The target is a protein listed as Plasmid pARN4, from Sulfolobaceae, a family of archaea; the stretch used here may be only one domain of it.

Target sequence: MNMRWLKKREVIIYFLLFKKFRYEKFNIADAFSVLGPYFSKKVTYNSISYMTKIGLITKLSNVEYRLNPFDDFVLSFLAKPYLERRVTLRRRIQ

The binder is a nanobody, a single antibody domain that contacts its target mainly through three loops, CDR1, CDR2 and CDR3. Both chains are numbered sequentially from their first residue.

Starting nanobody: QVQLVESGGGLVQAGGSLRLSCAASGSIFSIGQTGWYRQAPGKQRELVAAISAGGYIYYADSVKGRFTLSRDNAKNTVYLQMNSLKPEDTAVYYCNVFTDNDYWGQGTQVTVSS

The two are predicted to dock like this:
């Protein structure tokens, strides 16, 4: 089943969090503090929830999260099915 | 409501293996993060391993290479294969599914004797 790609807002939220936390854990209140100038608590939570669903964020506990590397996410979410098709096509062209 | 039922815990010698199972009463593993947490006496509950709805898998550093998480969406079941068990792995293990809601099992005891 295909999940939708990230919205512009979700990519921006990821990289604002990444700039602050890198791959260290953060709690939801820390996320609200970083994102509060730009986004409501509801938008922040919903964005974190969706990014957790698709694998860009890992939920560590009830209130703690960690970003997953964006490049690993891109490779697993977008690139894998594309590259598998490319291998198949190269075999048939040979 | 969705219910989670864990099984597979028990007593095992160090170096041994156990396989935990978590069966869901509904089809929720494809729409949320599913994982195993553990809590030893006197410690905070910690994430052991998780799989996102999209299939991205995370392992805590303390279990990487020894534990394997897998998901069977057709059976509404996730598994934790635990190999090379250590006394430090002794804990109650909980299945969790995080969607818009947070679902927890009652837990299964894993005891690793030296």
């Amino acid at each position: 089943m295909n999940m939708r790609w990230l919205k512009k807002r979700e990519v921006i939220i990821y990289f604002l969090l990444f700039k602050k936390f890198r791959y260290e854990k953060f709690n939801i209140a820390d996320a609200f503090s970083v994102l509060g100038p730009y986004f409501s608590k509801k938008v922040t939570y919903n964005s974190i929830s969706y990014m957790t669903k698709i694998g860009l964020i890992t939920k560590l506990s009830n209130v703690e999260y960690r970003l997953n590397p964006f490049d690993d996410f891109v490779l697993s979410f977008l690139a894998k099915p594309y590259l598998e098709r490319r291998v198949t096509l190269r075999r048939r062209i040979q | 409501q969705v219910q989670l039922v864990e099984s597979g815990g028990g007593l095992v010698q160090a170096g041994g293996s156990l396989r935990l199972s978590c069966a869901a009463s509904g089809s929720i593993f494809s729409i949320g993060q599913t994982g195993w947490y553990r809590q030893a006496p006197g410690k905070q509950r910690e994430l052991v391993a998780a799989i996102s709805a999209g299939g991205y898998i995370y392992y805590a550093d303390s279990v990487k290479g020894r534990f394997t998480l897998s998901r069977d969406n057709a059976k509404n079941t996730v598994y934790l294969q635990m190999n090379s068990l250590k006394p430090e792995d002794t804990a109650v293990y909980y299945c969790n599914v995080f969607t818009d809601n947070d679902y927890w099992g009652q837990g299964t005891q894993v005891t690793v004797s030296s």

The site on the target combines a helical stretch (T52, K53, I54), a strand (I57, T58, K59) with the neighbouring L60, and a second patch around G55, N68 and D72. It mixes small polar groups, a few greasy side chains and the positive charges of K53, K59 and R66. In the starting pose, the nanobody's Q33 in CDR1 reaches T52 and K59. Its CDR2 supplies A53 against M3 and K53, Y56 against G55 and N68, and Y58 against T58, L60 and R66. From CDR3, F98 rests on T52 and K59, while D102 forms a salt bridge with K59. Framework residues Y37 and L47 both lean on L60.

All structures and binding effects described here are computed predictions; none has been measured. Each candidate is compared with the reference, the best design so far.

## Candidate 1: Q33L

The mutation replaces Q33, in the nanobody's CDR1, with leucine. Q33 packs against target residues T52 and K59, and its side chain hydrogen-bonds to the backbone of K59. The candidate is far less likely to bind, by the model, and the starting design remains the reference. No reliable pose emerges, so no new contacts can be read. Leucine is similar in size but cannot hydrogen-bond, which probably costs the link to K59.

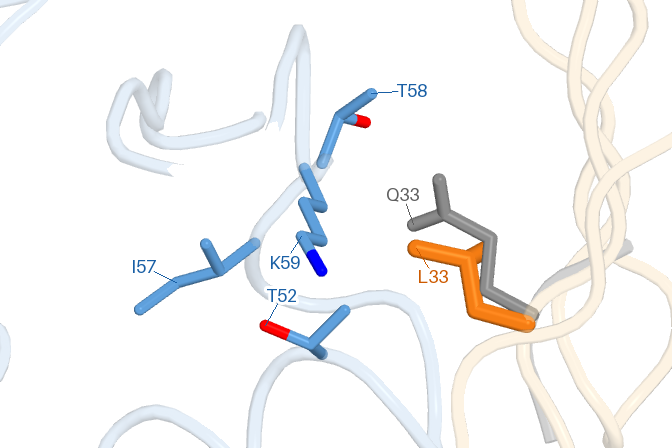
Close-up of Q33L laid onto the earlier design's pose, with the old side chain in gray, the new one in orange and target residues T52, I57, T58 and K59 in blue. Each close-up shows one of several predicted models, with close polar atoms joined by dashes; some don't hold up in repeat predictions, and the text doesn't count them.

## Candidate 2: I31L

Also in CDR1, I31 becomes leucine. The isoleucine makes only marginal contact with the target's K53. This mutation is predicted to be helpful, and L31 is carried forward into the reference. The new side chain still only grazes K53, so the contacts do not explain the gain.

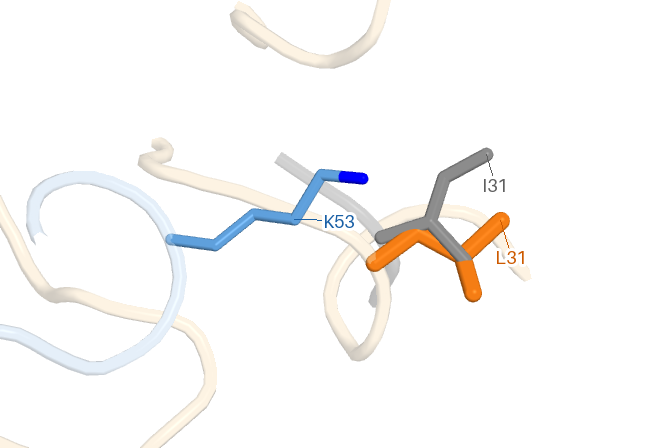
Close-up of I31L beside target residue K53.

## Candidate 3: Y56N

Here Y56 of CDR2 changes to asparagine. In the reference, the tyrosine lies against target residues G55, N68, D72 and S76, a broad footprint for one side chain. The mutation is predicted to be very harmful, and the reference stands. The model cannot settle on a pose. Asparagine is polar but much smaller and has no ring, so it probably cannot cover the same surface.

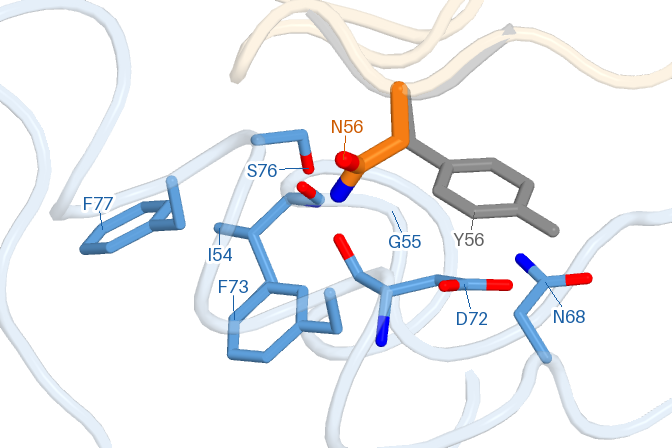
Close-up of Y56N laid onto the earlier design's pose, with target residues I54, G55, N68, D72, F73, S76 and F77.

## Candidate 4: Q33T

Position 33 changes again, this time from glutamine to threonine. What is at stake is the same packing on the target's T52 and K59, plus the side-chain hydrogen bond to the K59 backbone. By the model, this candidate is much less likely to bind, so Q33 stays. Its placement is too uncertain to yield contacts. Threonine can hydrogen-bond but is shorter than glutamine, and reach may be what it lacks.

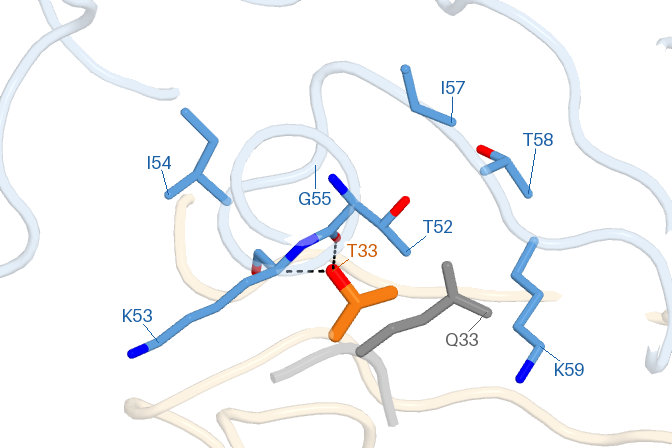
Close-up of Q33T, with target residues T52, K53, I54, G55, I57, T58 and K59.

## Candidate 5: Q33Y

Tyrosine now takes the place of Q33, offering a large aromatic ring and a hydroxyl where glutamine touches T52 and K59 of the target. Again the mutation is predicted to be strongly harmful, and it is not kept. The model offers no trustworthy pose. The likely problem is bulk, since tyrosine is considerably larger than the residue it replaces.

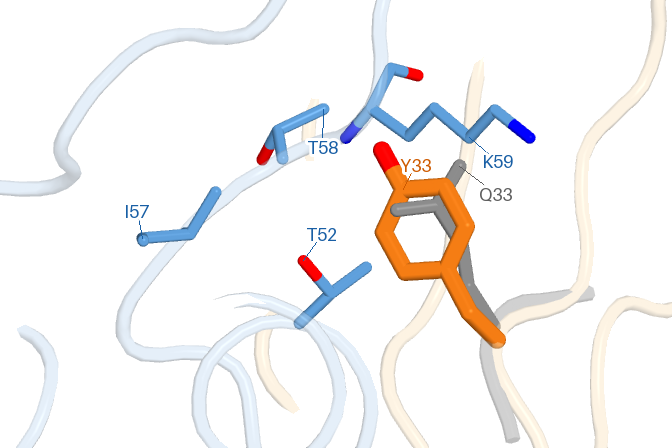
Close-up of Q33Y laid onto the earlier design's pose, with target residues T52, I57, T58 and K59.

## Candidate 6: S52Q

The mutation turns S52, in CDR2, into glutamine. The serine side chain hydrogen-bonds to the backbone of the target's I54. Far from improving matters, the longer side chain makes the candidate much less likely to bind, by the model, and S52 is retained. Q52 does pack on the target's G55 and hydrogen-bonds to T58. Meanwhile the nanobody's Q33 loses its packing on T52, A53 its backbone hydrogen bond with K53, and Y56 its packing on G55. The larger side chain probably disturbs its neighbours more than its own contacts repay.

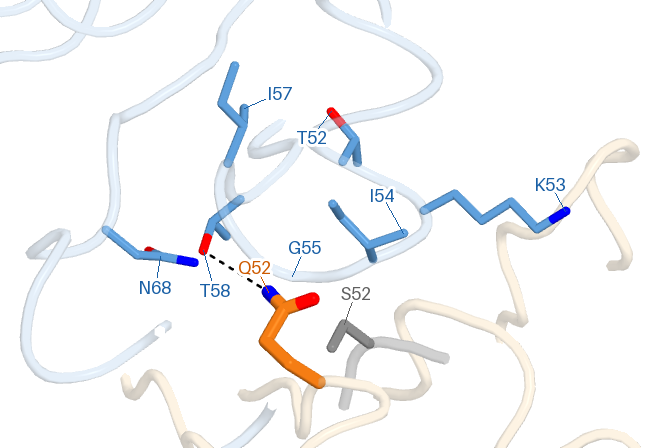
Close-up of S52Q, with target residues T52, K53, I54, G55, I57, T58 and N68.

## Candidate 7: Y58E

Glutamate replaces Y58, near the end of CDR2, where the tyrosine packs on the target's T58 and L60. The positively charged R66 is close by. Even so, the mutation is predicted to be very harmful, and the reference is unchanged. No dependable pose is available. Glutamate carries a charge and lacks a ring, a poor exchange for a side chain resting on the greasy L60.

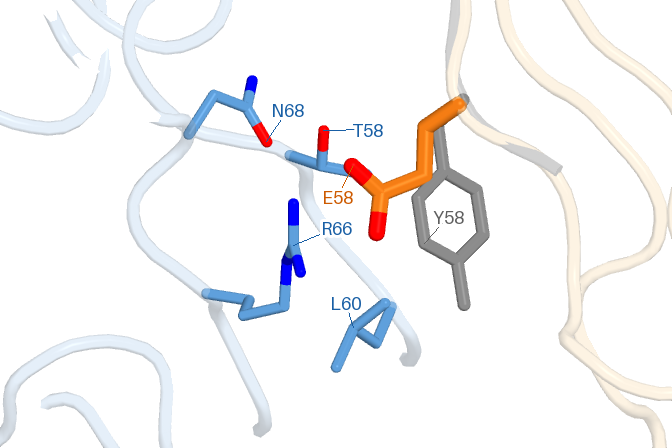
Close-up of Y58E laid onto the earlier design's pose, with target residues T58, L60, R66 and N68.

## Candidate 8: G54R

G54, at the tip of CDR2, becomes arginine. With no side chain of its own, the glycine only skims the target's M3, K53, I54 and S76. The candidate is much less likely to bind, by the model, and G54 is kept. Yet R54 gains contacts: it packs on the target's M1, M3 and F77, and its side chain hydrogen-bonds to the F77 backbone. These evidently do not compensate, perhaps because so large a side chain strains a close fit.

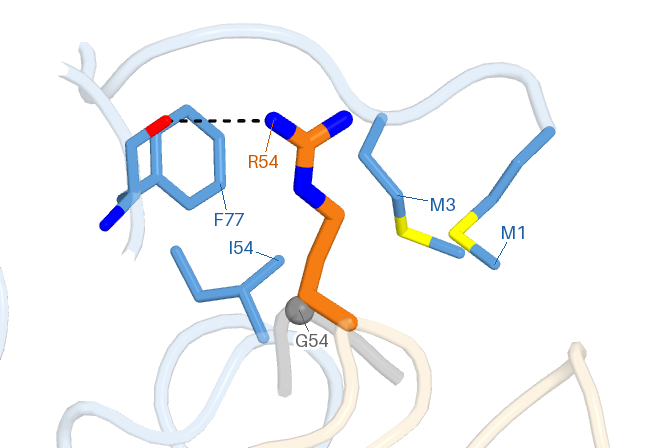
Close-up of G54R, with target residues M1, M3, I54 and F77.

## Candidate 9: G32I

Next to Q33 in CDR1, G32 is changed to isoleucine. The glycine makes only slight contact with the target's K53. A large predicted loss follows, and the mutation is dropped. The model gives no confident placement. Isoleucine adds a bulky side chain where there was none, and that is the plainest candidate for the cause.

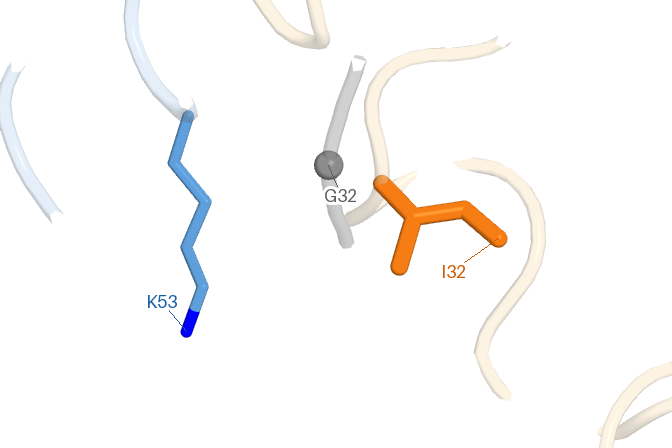
Close-up of G32I laid onto the earlier design's pose, with target residue K53.

## Candidate 10: Y58K

Y58 is now exchanged for lysine, putting a long, positively charged chain where the ring packs on T58 and L60 of the target. The mutation is predicted to be severely harmful, and Y58 remains. The pose is again unresolved. Lysine lacks the ring, and its charge probably sits badly beside L60 and the like-charged R66.

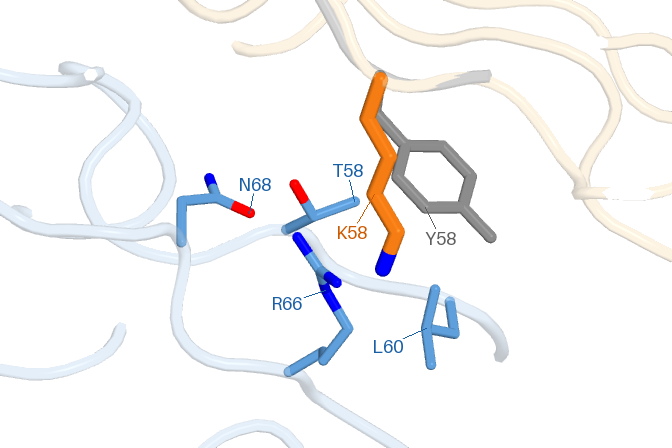
Close-up of Y58K laid onto the earlier design's pose, with target residues T58, L60, R66 and N68.

## Candidate 11: Y58L

Leucine at position 58 is a different test: greasy and uncharged, but without a ring. The tyrosine it replaces packs on the target's T58 and L60. This candidate too is far less likely to bind, by the model, and the reference holds. Nothing can be read from its uncertain pose. Greasiness alone seems insufficient, which suggests that the flat, wide ring matters.

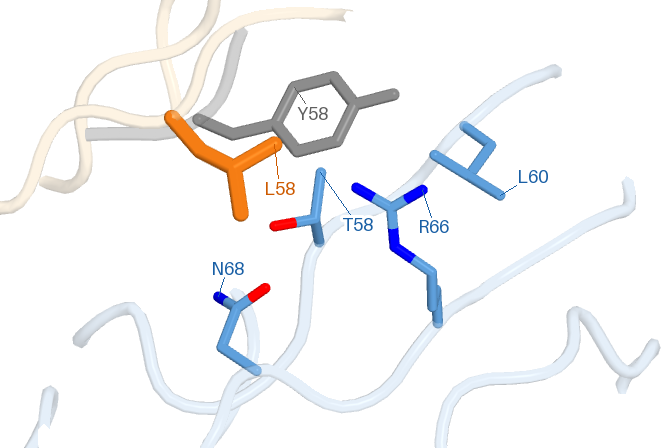
Close-up of Y58L, with target residues T58, L60, R66 and N68.

## Candidate 12: G54Y

Tyrosine replaces G54, whose bare backbone lightly touches M3, K53, I54 and S76 on the target. The mutation is predicted to be very harmful, so the glycine stays. The model finds no convincing pose. A large ring probably does not fit where the loop and target already lie close.

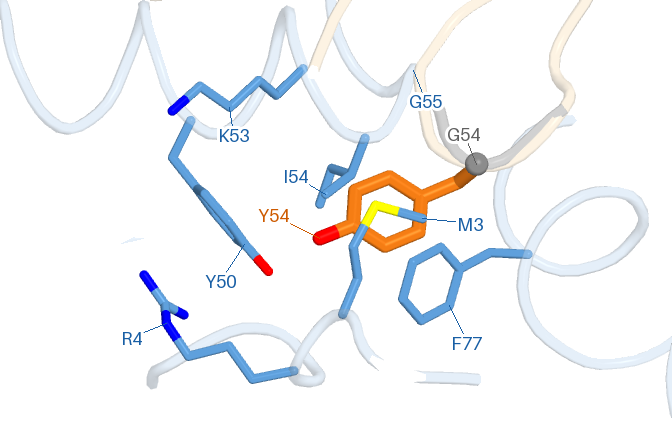
Close-up of G54Y laid onto the earlier design's pose, with target residues M3, R4, Y50, K53, I54, G55 and F77.

## Candidate 13: Y58F

Phenylalanine at position 58 keeps the ring of Y58 and removes only its hydroxyl. The tyrosine packs on the target's T58 and L60. This mutation is predicted to be harmless: the candidate ranks about level with the reference, which keeps Y58. F58 packs on T58, L60 and R66. The ring therefore appears to do most of the work, with the hydroxyl contributing little.

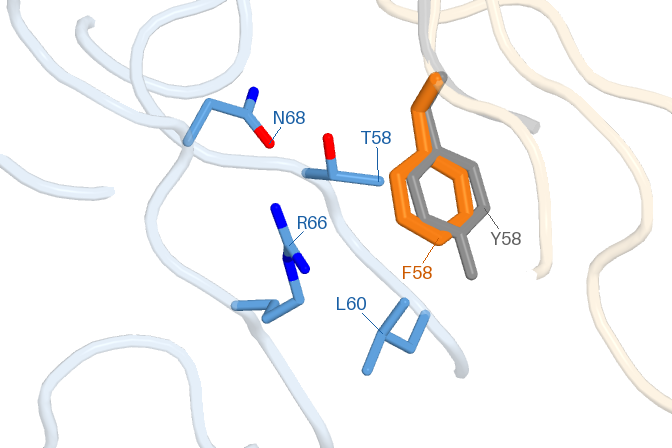
Close-up of Y58F, with target residues T58, L60, R66 and N68.

## Candidate 14: F98E

In CDR3, F98 gives way to glutamate. The phenylalanine packs on the target's T52 and K59. The candidate is more likely to bind, by the model, and E98 joins L31 in the reference. E98 still packs on K59 and now forms a salt bridge with it, while the packing on T52 is gone. Pairing a negative charge with the lysine is the likely benefit.

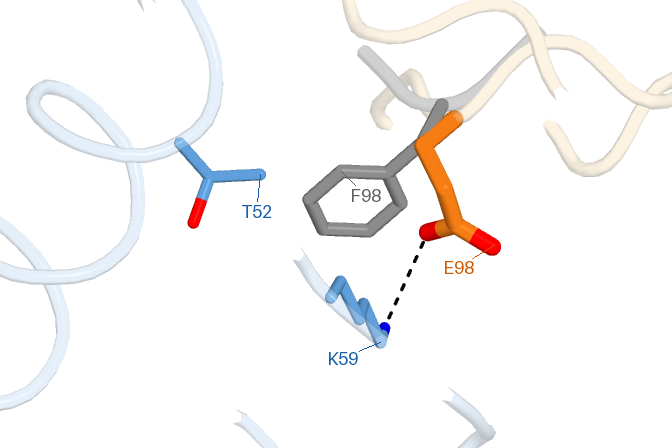
Close-up of F98E, with target residues T52 and K59.

## Candidate 15: Y56E

Y56 is changed to glutamate in the updated reference, where the tyrosine packs on the target's G55, N68 and D72. The mutation is predicted to be very harmful and is set aside. No pose can be trusted. Glutamate loses the ring and brings a negative charge towards D72, which is also acidic.

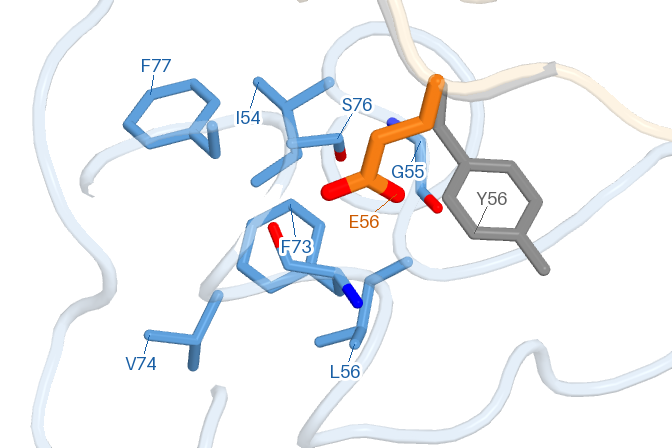
Close-up of Y56E laid onto the earlier design's pose, with target residues I54, G55, L56, F73, V74, S76 and F77.

## Candidate 16: Y56M

Methionine offers position 56 a long, greasy, flexible side chain in place of the tyrosine that covers G55, N68 and D72. The candidate is less likely to bind, by the model, though the drop is smaller than with asparagine or glutamate. Y56 stays. M56 touches G55, N68, D72, F73 and S76 on the target, a wider set than before, but the nanobody's G54 loses its backbone hydrogen bond with K53. Size seems to rescue part of the role, though not all that the aromatic ring provides.

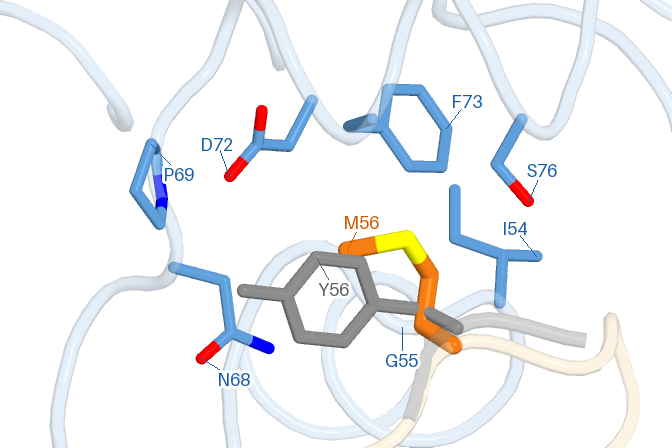
Close-up of Y56M, with target residues I54, G55, N68, P69, D72, F73 and S76.

## Candidate 17: Y58E

Glutamate returns to position 58, now with E98 present in the nanobody. Y58 packs on the target's T58, L60 and R66. The mutation is again predicted to be strongly harmful, and the reference does not change. As before, the pose is unreliable. The altered background does not rescue it, and a possible attraction to R66 evidently does not make up for the lost ring.

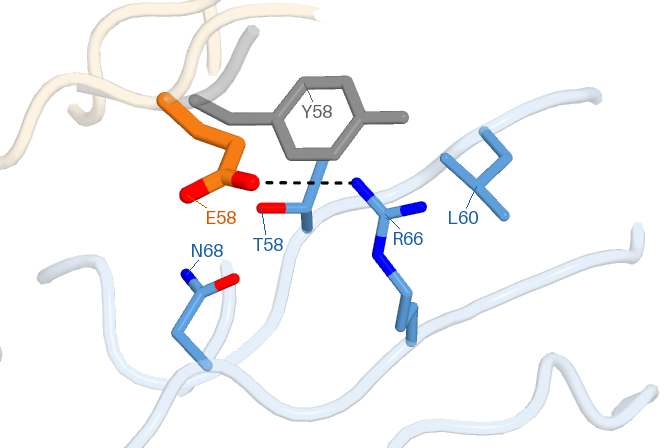
Close-up of Y58E, with target residues T58, L60, R66 and N68.

## Candidate 18: S52A

S52 is trimmed to alanine, which removes the hydroxyl that hydrogen-bonds to the backbone of the target's I54. The mutation is predicted to be helpful, and A52 enters the reference. A52 only brushes T52, K53, I54 and G55. The lost hydrogen bond was apparently worth little, and a small, nonpolar side chain may simply suit this tight spot better.

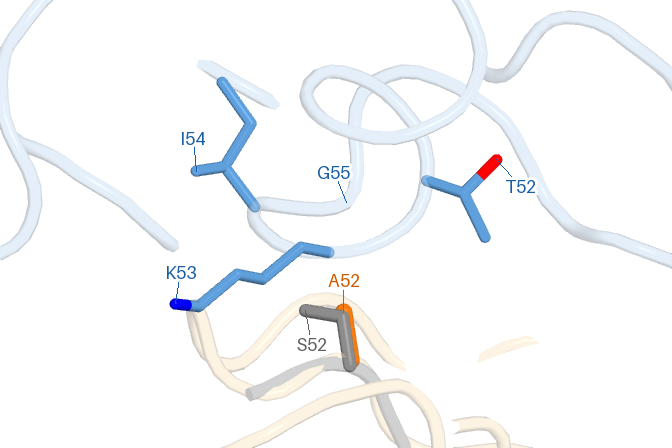
Close-up of S52A, with target residues T52, K53, I54 and G55.

## Candidate 19: G54N

Asparagine takes the place of G54, which forms a backbone-to-backbone hydrogen bond with the target's K53. The candidate is far less likely to bind, by the model, and is not adopted. N54 hydrogen-bonds through its side chain to the I54 backbone and to S76. In exchange, the nanobody's A53 loses its packing on K53 and its backbone hydrogen bond there, and Y56 loses its packing on G55. Even a modest side chain seems to upset the loop's fit.

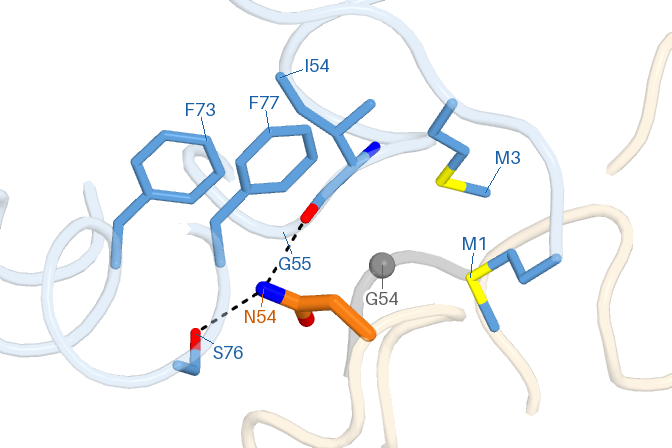
Close-up of G54N, with target residues M1, M3, I54, G55, F73, S76 and F77.

## The best design

The best design carries I31L, F98E and S52A, and is predicted to be much more likely to bind than the starting nanobody.

Final nanobody: QVQLVESGGGLVQAGGSLRLSCAASGSIFSLGQTGWYRQAPGKQRELVAAIAAGGYIYYADSVKGRFTLSRDNAKNTVYLQMNSLKPEDTAVYYCNVETDNDYWGQGTQVTVSS

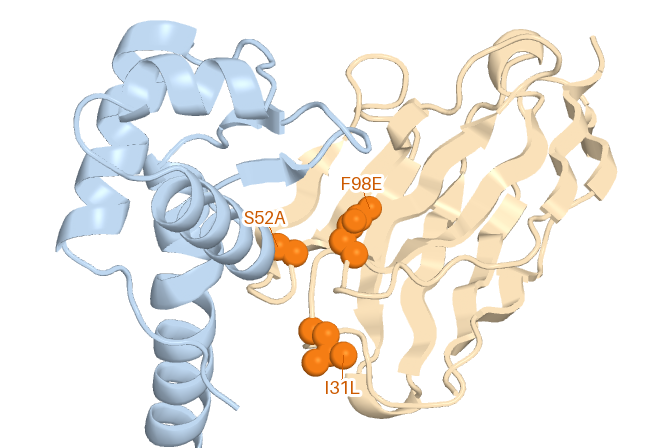
The whole final complex, with the target in pale blue, the binder in pale orange and the side chains that differ from the start as orange spheres.

## What this target wants from a binder

The predictions favor a close-fitting CDR2 with two aromatic anchors. Position 58 needs a ring over the target's T58, L60 and R66: tyrosine and phenylalanine are about equal, while leucine, lysine and glutamate all fare far worse. Position 56 favors tyrosine over G55, N68 and D72. Methionine is a weaker substitute, and the small or acidic replacements tried are much worse.

Between and before these anchors, small residues are favored. Position 54 is best left as glycine, since arginine, tyrosine and asparagine all bring large predicted losses, even where they gain contacts. At position 52, alanine is preferred to serine, and glutamine is strongly disfavored. A53 packs on M3 and K53 and bonds to K53 through its backbone, but no replacement there is tested; the same holds for L47, which packs on L60.

In CDR1, glutamine at position 33 suits T52 and K59 better than leucine, threonine or tyrosine, so both its size and its hydrogen bonding probably count. Glycine is favored at position 32, on the strength of one bulky replacement. Leucine at position 31 helps for reasons the contacts do not show.

In CDR3, an acidic side chain at position 98 is favored for its salt bridge with K59. That preference is local: glutamate is strongly disfavored at positions 56 and 58. The predictions therefore favor placing negative charge at K59, keeping rings at 56 and 58, and avoiding added bulk at 32, 52 and 54.